Scientist: The target is UPF0122 protein NZ47_11500 from Anaerovibrio: MLEQRLYLAELFDIYGPLLTDKQQKCLSMHLFEDFSMSEIGEDLAVSRQAVYDILHRSEQTMAAYEEKLGLAQRLREQRHELTEIYDDISRLSSNKKIDEKEANHILMKLAPYTSKVQEELD

The starting design is a 118-residue nanobody: ELQLVESGGGLVQAGGSLTVSCAASGFEFSTSAMGWSRQAPGKERELVAYIKPDGSTMYEDTVKGRFTISRDNAKNTLYLQMNSLKPEDTAMYYCARLEQGYRLPYYWGQGTQVTVSG

This is the structural model for those sequences.
Amino acid sequence: MLEQRLYLAELFDIYGPLLTDKQQKCLSMHLFEDFSMSEIGEDLAVSRQAVYDILHRSEQTMAAYEEKLGLAQRLREQRHELTEIYDDISRLSSNKKIDEKEANHILMKLAPYTSKVQEELD
Amino acid sequence: ELQLVESGGGLVQAGGSLTVSCAASGFEFSTSAMGWSRQAPGKERELVAYIKPDGSTMYEDTVKGRFTISRDNAKNTLYLQMNSLKPEDTAMYYCARLEQGYRLPYYWGQGTQVTVSG
């Protein structure tokens, strides 16, 4: 399911470095490059079932980390709040309620901590 | 106020094509991740396509290769081009604003009906 894949991508951003190199490569190909399990198996010279087992085990490992640490949940809540603040400042600037140069300065500082993709603001 | 207004739905024959669109307002569209969800009668709503601000995309396996999500940041408009439509694609299609993290509340429009006959 696409929603489940997006959740796994979030966990991978946080917990991915704790996984083995093989697990990281399988997940990266699956989540970000949209390769099928057969295509990943061809790349790694392993069966499609072996890829499935690696992906499944990796998911279970990251879910266990999140159950104990809750970092993804906490970061998501923080990003949500900061993204709302970003949108509020953008709106005030667009409505000429605050100075555009000062708004752009603040938005540049906020952007890395929000759901926004980093882009040129000037 | 945040608004997502879908349009372009209709009746189409199996094998046909249709494009639905979504006009967005009330937030910074160009920096938001967006998606299309659908809900068939008696089924739960499911996300079928997702697009990041940088233009990268992801699709549900059942629509991969047939559906294309795209965005026009200048017009604050999200699109879903649907090709090779099947009766099982019949659903209400919803425009959605998504945040990374994926378990936070989504914002949804009212939807546009797509009906595939044949």

How does it sit on the target?

Colleague: It has no reliably predicted placement. Every structure and outcome here is computed rather than measured. Numbering runs sequentially along each chain, not by an antibody scheme, and each mutant is built on and compared with the best design so far, the incumbent.

Scientist: The binder's Pro53, in CDR2, has no assignable contacts. Does P53L impair binding?

Colleague: Yes, predicted binding is impaired. The mutant also lacks a clear placement, so contacts cannot explain why.

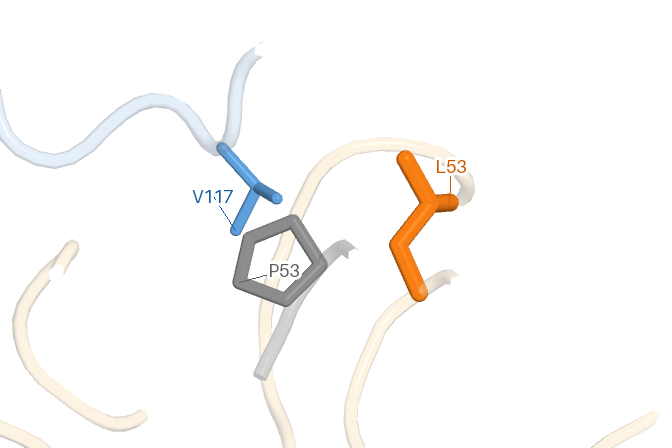
P53L with target Val117, showing the old side chain in gray, the new in orange and target residues in blue. The close-ups each come from a single predicted structure, whose polar contacts are dashed; the description keeps to bonds found in a majority of the models.

Scientist: Arg103, in CDR3, likewise has no defined partner. Suppose R103N were present. Would the nanobody become a poorer binder?

Colleague: No, a far better one in the predictions, and this becomes the incumbent. It now adopts a definite pose, with Asn103 grazing Leu6 on a target helix. So light a contact suggests the gain comes mostly from removing a long, charged side chain that fits poorly there.

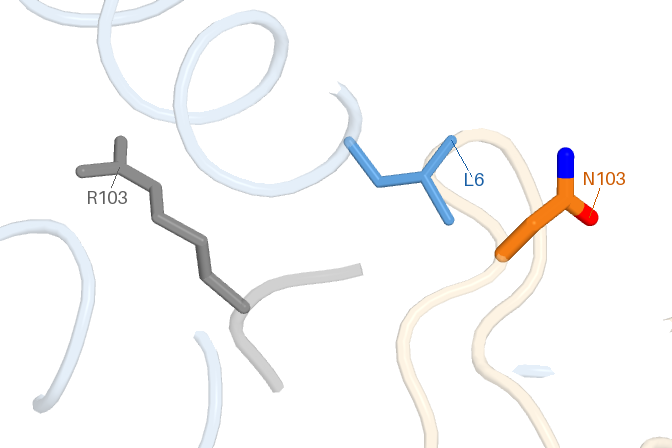
R103N with target Leu6, the old binder laid onto the new pose.

Scientist: Pro105 in CDR3 rests against target Glu3. Is P105D deleterious?

Colleague: Yes, it is predicted to be severely deleterious, leaving no dependable pose. Aspartate may repel Glu3, and the loop may need proline's rigidity.

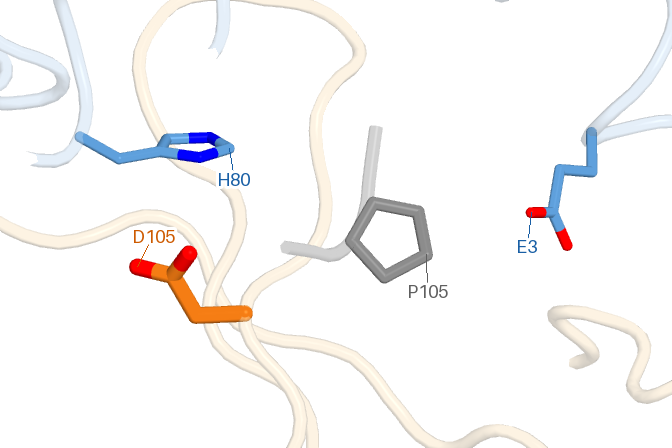
P105D laid onto the earlier pose, with target Glu3 and His80.

Scientist: Its neighbor Leu104 lies against target Leu6, Tyr7 and Glu10. How does L104W fare compared with the incumbent?

Colleague: It fares far worse in the modelling and cannot be placed with confidence. The large indole probably overfills a patch of helix that suits leucine.

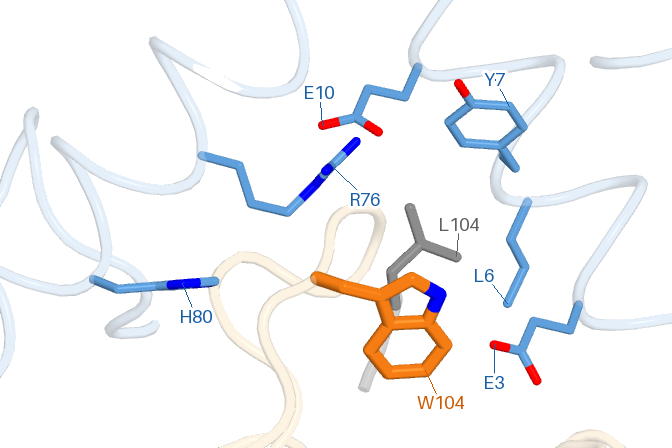
L104W laid onto the earlier pose, with target residues including Leu6, Tyr7 and Glu10.

Scientist: Leu98, early in CDR3, makes no consistent target contact. Is L98E predicted to be an improvement?

Colleague: No, a large step backward, and the pose becomes uncertain. Direct contacts don't explain this; perhaps leucine supports the loop through hydrophobic packing that glutamate cannot supply.

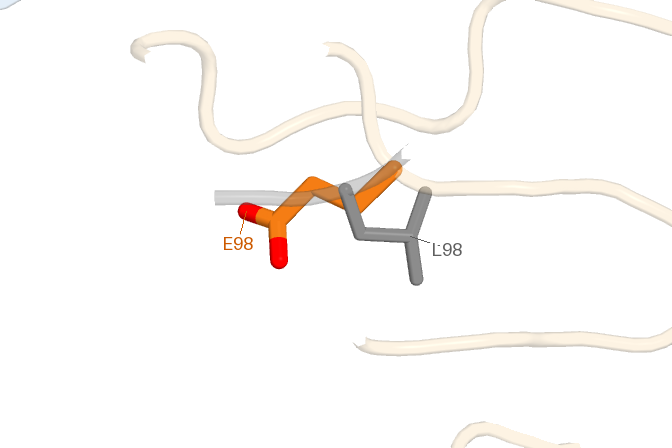
L98E, with no target residue near enough to draw.

Scientist: Gly101 in CDR3 also lacks a regular partner. Does G101R give the target a stronger binder?

Colleague: Yes, a stronger one by prediction, so G101R joins R103N in the incumbent. Arg101 lies along target Arg79 and makes a backbone-to-backbone hydrogen bond with target Val117. These gains apparently outweigh the cost of bringing two positive charges together.

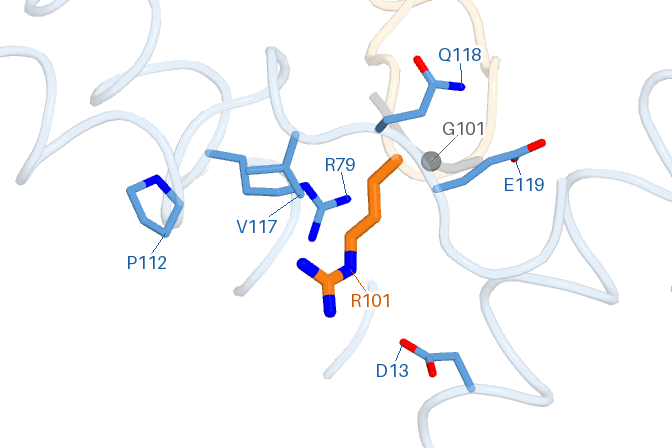
G101R with target residues including Asp13, Arg79 and Val117.

Scientist: Glu99 in CDR3 forms a salt bridge with target Arg79 and touches target Ser115. Does E99D impair binding?

Colleague: No, it improves predicted binding and is carried forward too. Asp99 keeps both contacts, packs against target Arg79 and His80, and hydrogen-bonds to that histidine. The binder's Thr31 also gains a hydrogen bond to target Lys116. Being one methylene shorter, aspartate seems to seat the same charge more snugly against the helix.

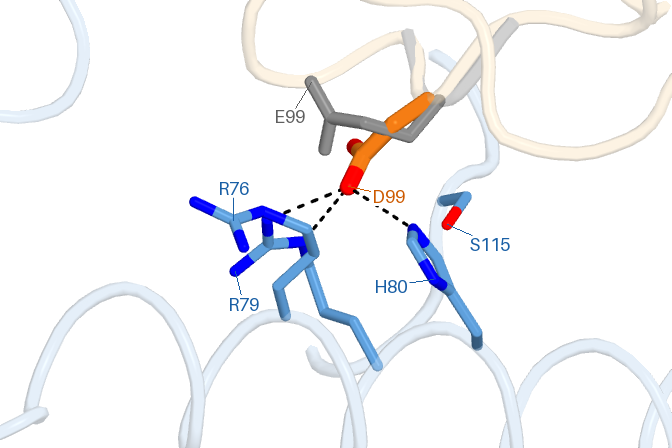
E99D with target Arg76, Arg79, His80 and Ser115.

Scientist: Suppose T31G were present, removing the CDR1 side chain at that Lys116 contact. Would this be a poorer binder?

Colleague: No, it is predicted to be about as good as before, and the incumbent stays. Gly31 has no lasting target contact, which suggests the hydrogen bond contributes little.

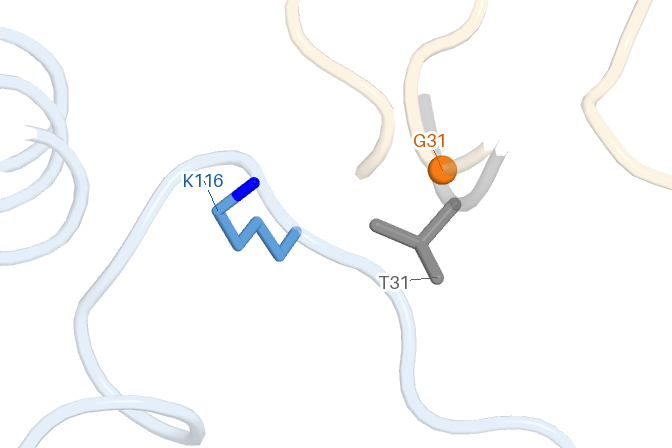
T31G with target Lys116.

Scientist: The binder's Arg101 still lies against the like-charged target Arg79. How does R101D fare?

Colleague: It is predicted to fare worse, although Asp101 forms a salt bridge with Arg79. Elsewhere, binder Thr31 loses its bond to target Lys116, while target Ser115 loses its packing with binder Asp99 and its backbone hydrogen bond with binder Gln100. The new charge pair may draw CDR3 away from that target loop.

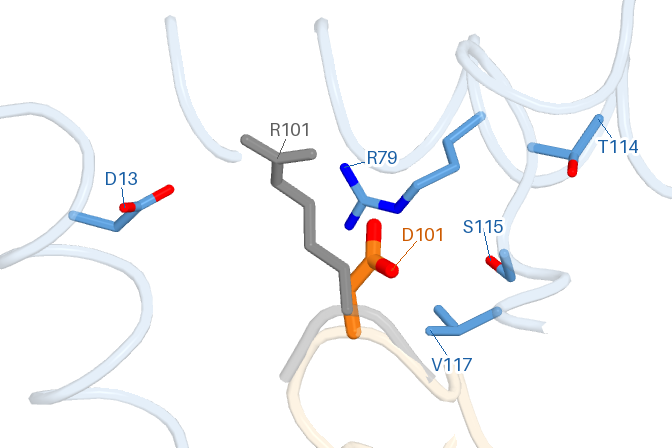
R101D with target residues including Asp13, Arg79 and Ser115.

Scientist: Thr57 in CDR2 has no persistent contact with the target. Is T57R an improvement?

Colleague: No, the two are computed to be roughly equal. Arg57 finds no partner either, so the position seems to lie outside the interface.

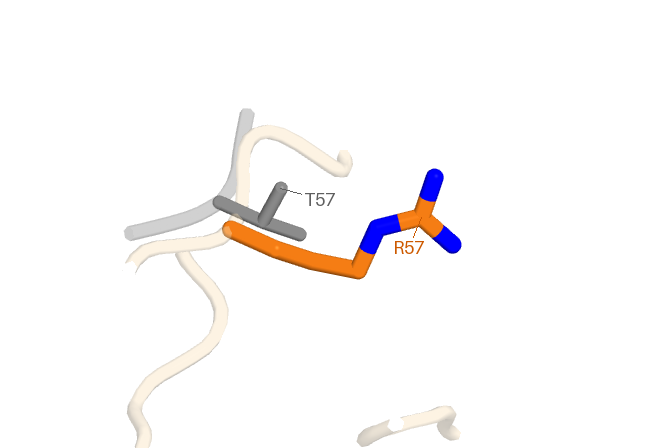
T57R, with no target residue close enough to show.

Scientist: The binder's Asp99 engages target Arg79, His80 and Ser115. Does D99R give the target a stronger partner?

Colleague: No, a far weaker one is predicted, with no trustworthy pose. Reversing the charge probably turns the salt bridge into repulsion, while adding bulk where a short side chain fits.

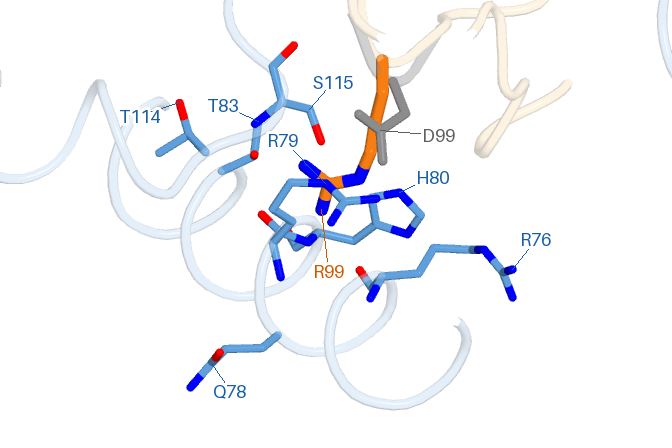
D99R laid onto the earlier pose, with target residues including Arg79, His80 and Ser115.

Scientist: Asn103 in CDR3 now sits against target Leu6. Does N103V impair binding?

Colleague: Yes, modelled binding is impaired. Val103 still contacts Leu6, but binder Asp99 no longer packs against target His80. Valine's branching next to the backbone may shift the loop, so a hydrophobic neighbor need not call for a hydrophobic residue.

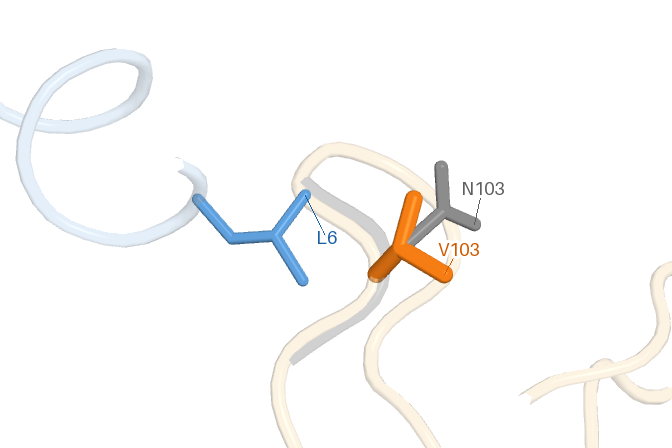
N103V with target Leu6.

Scientist: Tyr106 in CDR3 leans on target His80. Suppose Y106Q were present. Would the binder be poorer?

Colleague: Yes, poorer according to the prediction. Gln106 keeps the His80 contact and hydrogen-bonds to target Ser115, and binder Tyr107 now reaches His80 as well. But binder Asp99 loses its packing and hydrogen bond with that histidine, and binder Thr31 loses its bond to target Lys116. The aromatic ring may maintain an arrangement worth more than the new contacts.

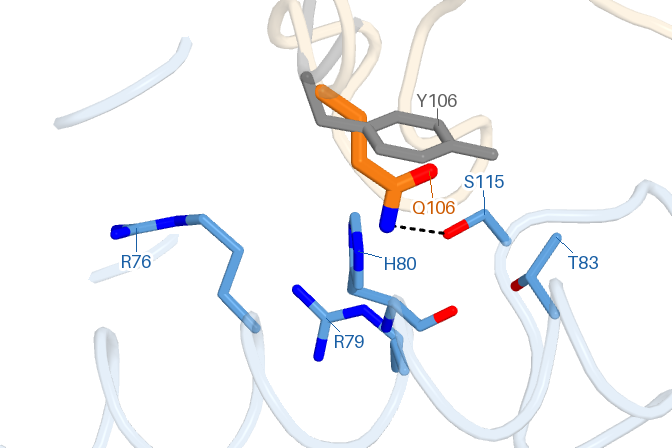
Y106Q with target residues including His80 and Ser115.

Scientist: Back in CDR2, Pro53 has no stable target contact in the incumbent. Is P53W deleterious?

Colleague: No, it is predicted to be neutral, and proline stays. Trp53 reaches target Glu119, near the end of the chain, but that contact appears to add little.

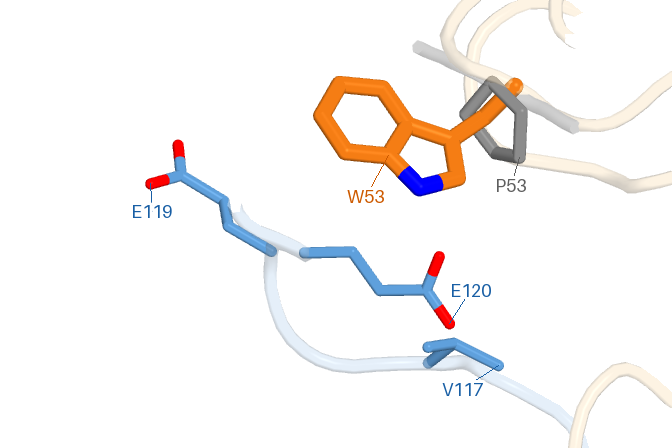
P53W with target Val117, Glu119 and Glu120.

Scientist: With G101R+E99D in place, binder Leu104 still meets target Leu6, Tyr7 and Glu10. How does L104W fare on this background?

Colleague: Again far worse by prediction, though this time it has a pose. Trp104 keeps those partners and adds target Arg76. However, packing is lost between framework Glu60 and target Leu2, and between binder Asp99 and target His80. The bulky ring plausibly props the surfaces apart.

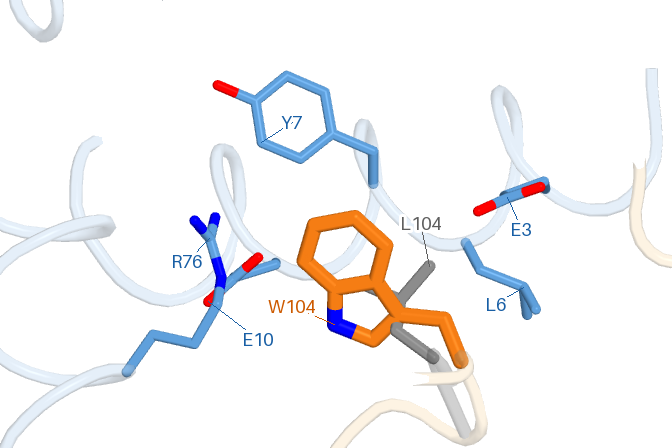
L104W with target Glu3, Leu6, Tyr7, Glu10 and Arg76.

Scientist: Thr31 in CDR1 hydrogen-bonds to target Lys116. Is T31V, which swaps its hydroxyl for a methyl, an improvement?

Colleague: No, predicted binding is roughly equal. Val31 makes no sustained contact, so as with glycine, the bond looks dispensable.

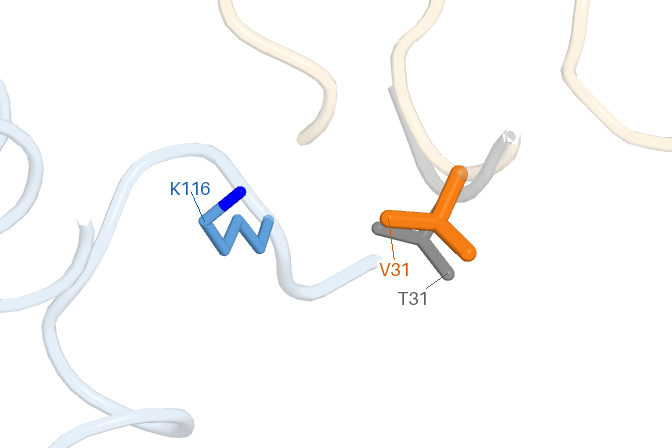
T31V with target Lys116.

Scientist: R101K keeps the binder's positive charge where Arg101 meets target Arg79. Does it make a stronger partner?

Colleague: No, an equivalent one in the modelling, so arginine stays. Lys101 also lies against Arg79. Since glycine and aspartate both rank below arginine, the preference seems to be for a long, basic side chain of either kind.

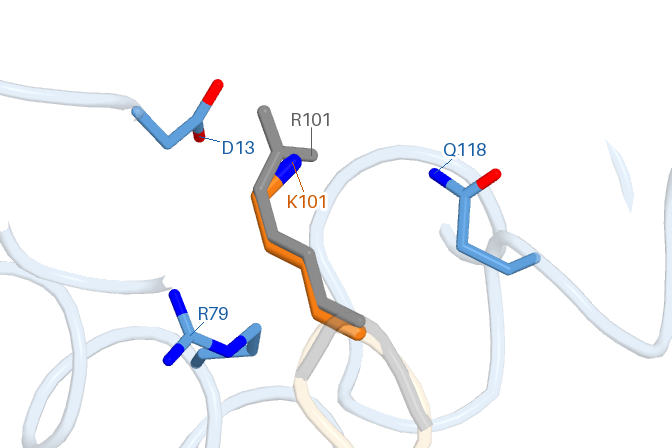
R101K with target Asp13, Arg79 and Gln118.

Scientist: L104S shrinks the binder residue that covers target Leu6, Tyr7 and Glu10. Does it impair binding?

Colleague: Yes, binding is expected to suffer. Ser104 holds none of those contacts. Serine is probably too small and polar for this patch, just as tryptophan appears too large.

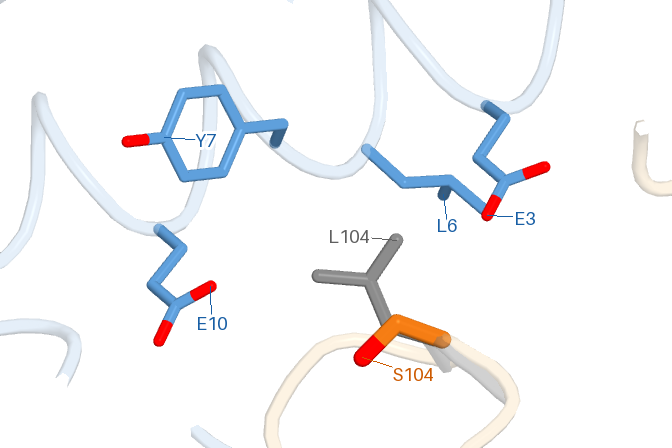
L104S with target Glu3, Leu6, Tyr7 and Glu10.

Scientist: Phe27 in CDR1 only brushes target Asp87. Suppose F27N were present. Would the binder be poorer?

Colleague: No, it is computed to be about as good, and the incumbent stands. Asn27 skims target Ser94. Binder Glu1 now touches the like-charged target Glu84, binder Glu28 approaches target Asp87, and binder Thr31 loses its bond to target Lys116. This edge of the interface seems to tolerate rearrangement.

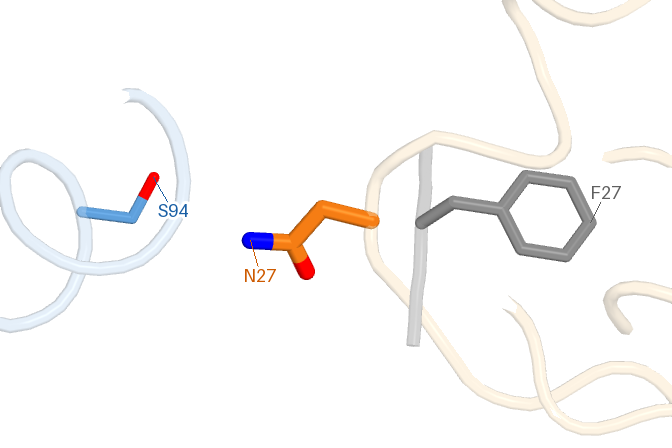
F27N with target Ser94, the old binder laid onto the new pose.

Scientist: Which design ranks best overall?

Colleague: The one carrying E99D+G101R+R103N, which has a confidently modelled interface and is predicted to bind far better than the start: ELQLVESGGGLVQAGGSLTVSCAASGFEFSTSAMGWSRQAPGKERELVAYIKPDGSTMYEDTVKGRFTISRDNAKNTLYLQMNSLKPEDTAMYYCARLDQRYNLPYYWGQGTQVTVSG

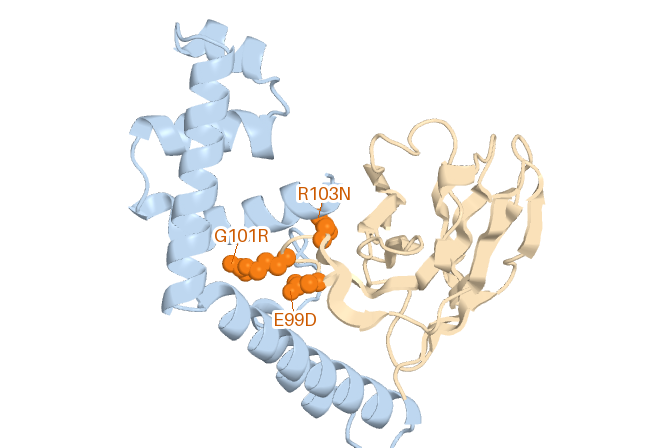
The final complex, with the target pale blue, the binder pale orange and the side chains of E99D+G101R+R103N as orange spheres.

Scientist: What does this target want from a binder?

Colleague: The predictions favor a CDR3 that spans two helical patches. Against target Leu6, Tyr7 and Glu10, they favor a medium-sized hydrophobic residue, leucine, at binder position 104, flanked by asparagine at 103 and proline at 105. Against target Arg79 and His80, they favor a short acid at 99, arginine or lysine at 101, and an aromatic tyrosine at 106. The binder's Leu98 appears to matter indirectly.

Other modelled contacts surround these, though no substitution tests them. In CDR3, Arg97 forms a salt bridge with target Asp87, Gln100 pairs its backbone with target Ser115, and Tyr102 hydrogen-bonds to target Asp13 while touching both patches. The binder's Leu47, Tyr50, Met58 and Glu60 gather around target Leu2, and its Glu1 pairs with target Arg91.

In the best design, positions 27, 31, 53 and 57 tolerate the substitutions tried on that background. The predictions disfavor arginine at 99 or 103, valine at 103, glutamine at 106, acids at 98, 101 or 105, and a much larger or smaller residue at 104. They favor keeping the whole loop seated over gaining a local contact at the expense of others.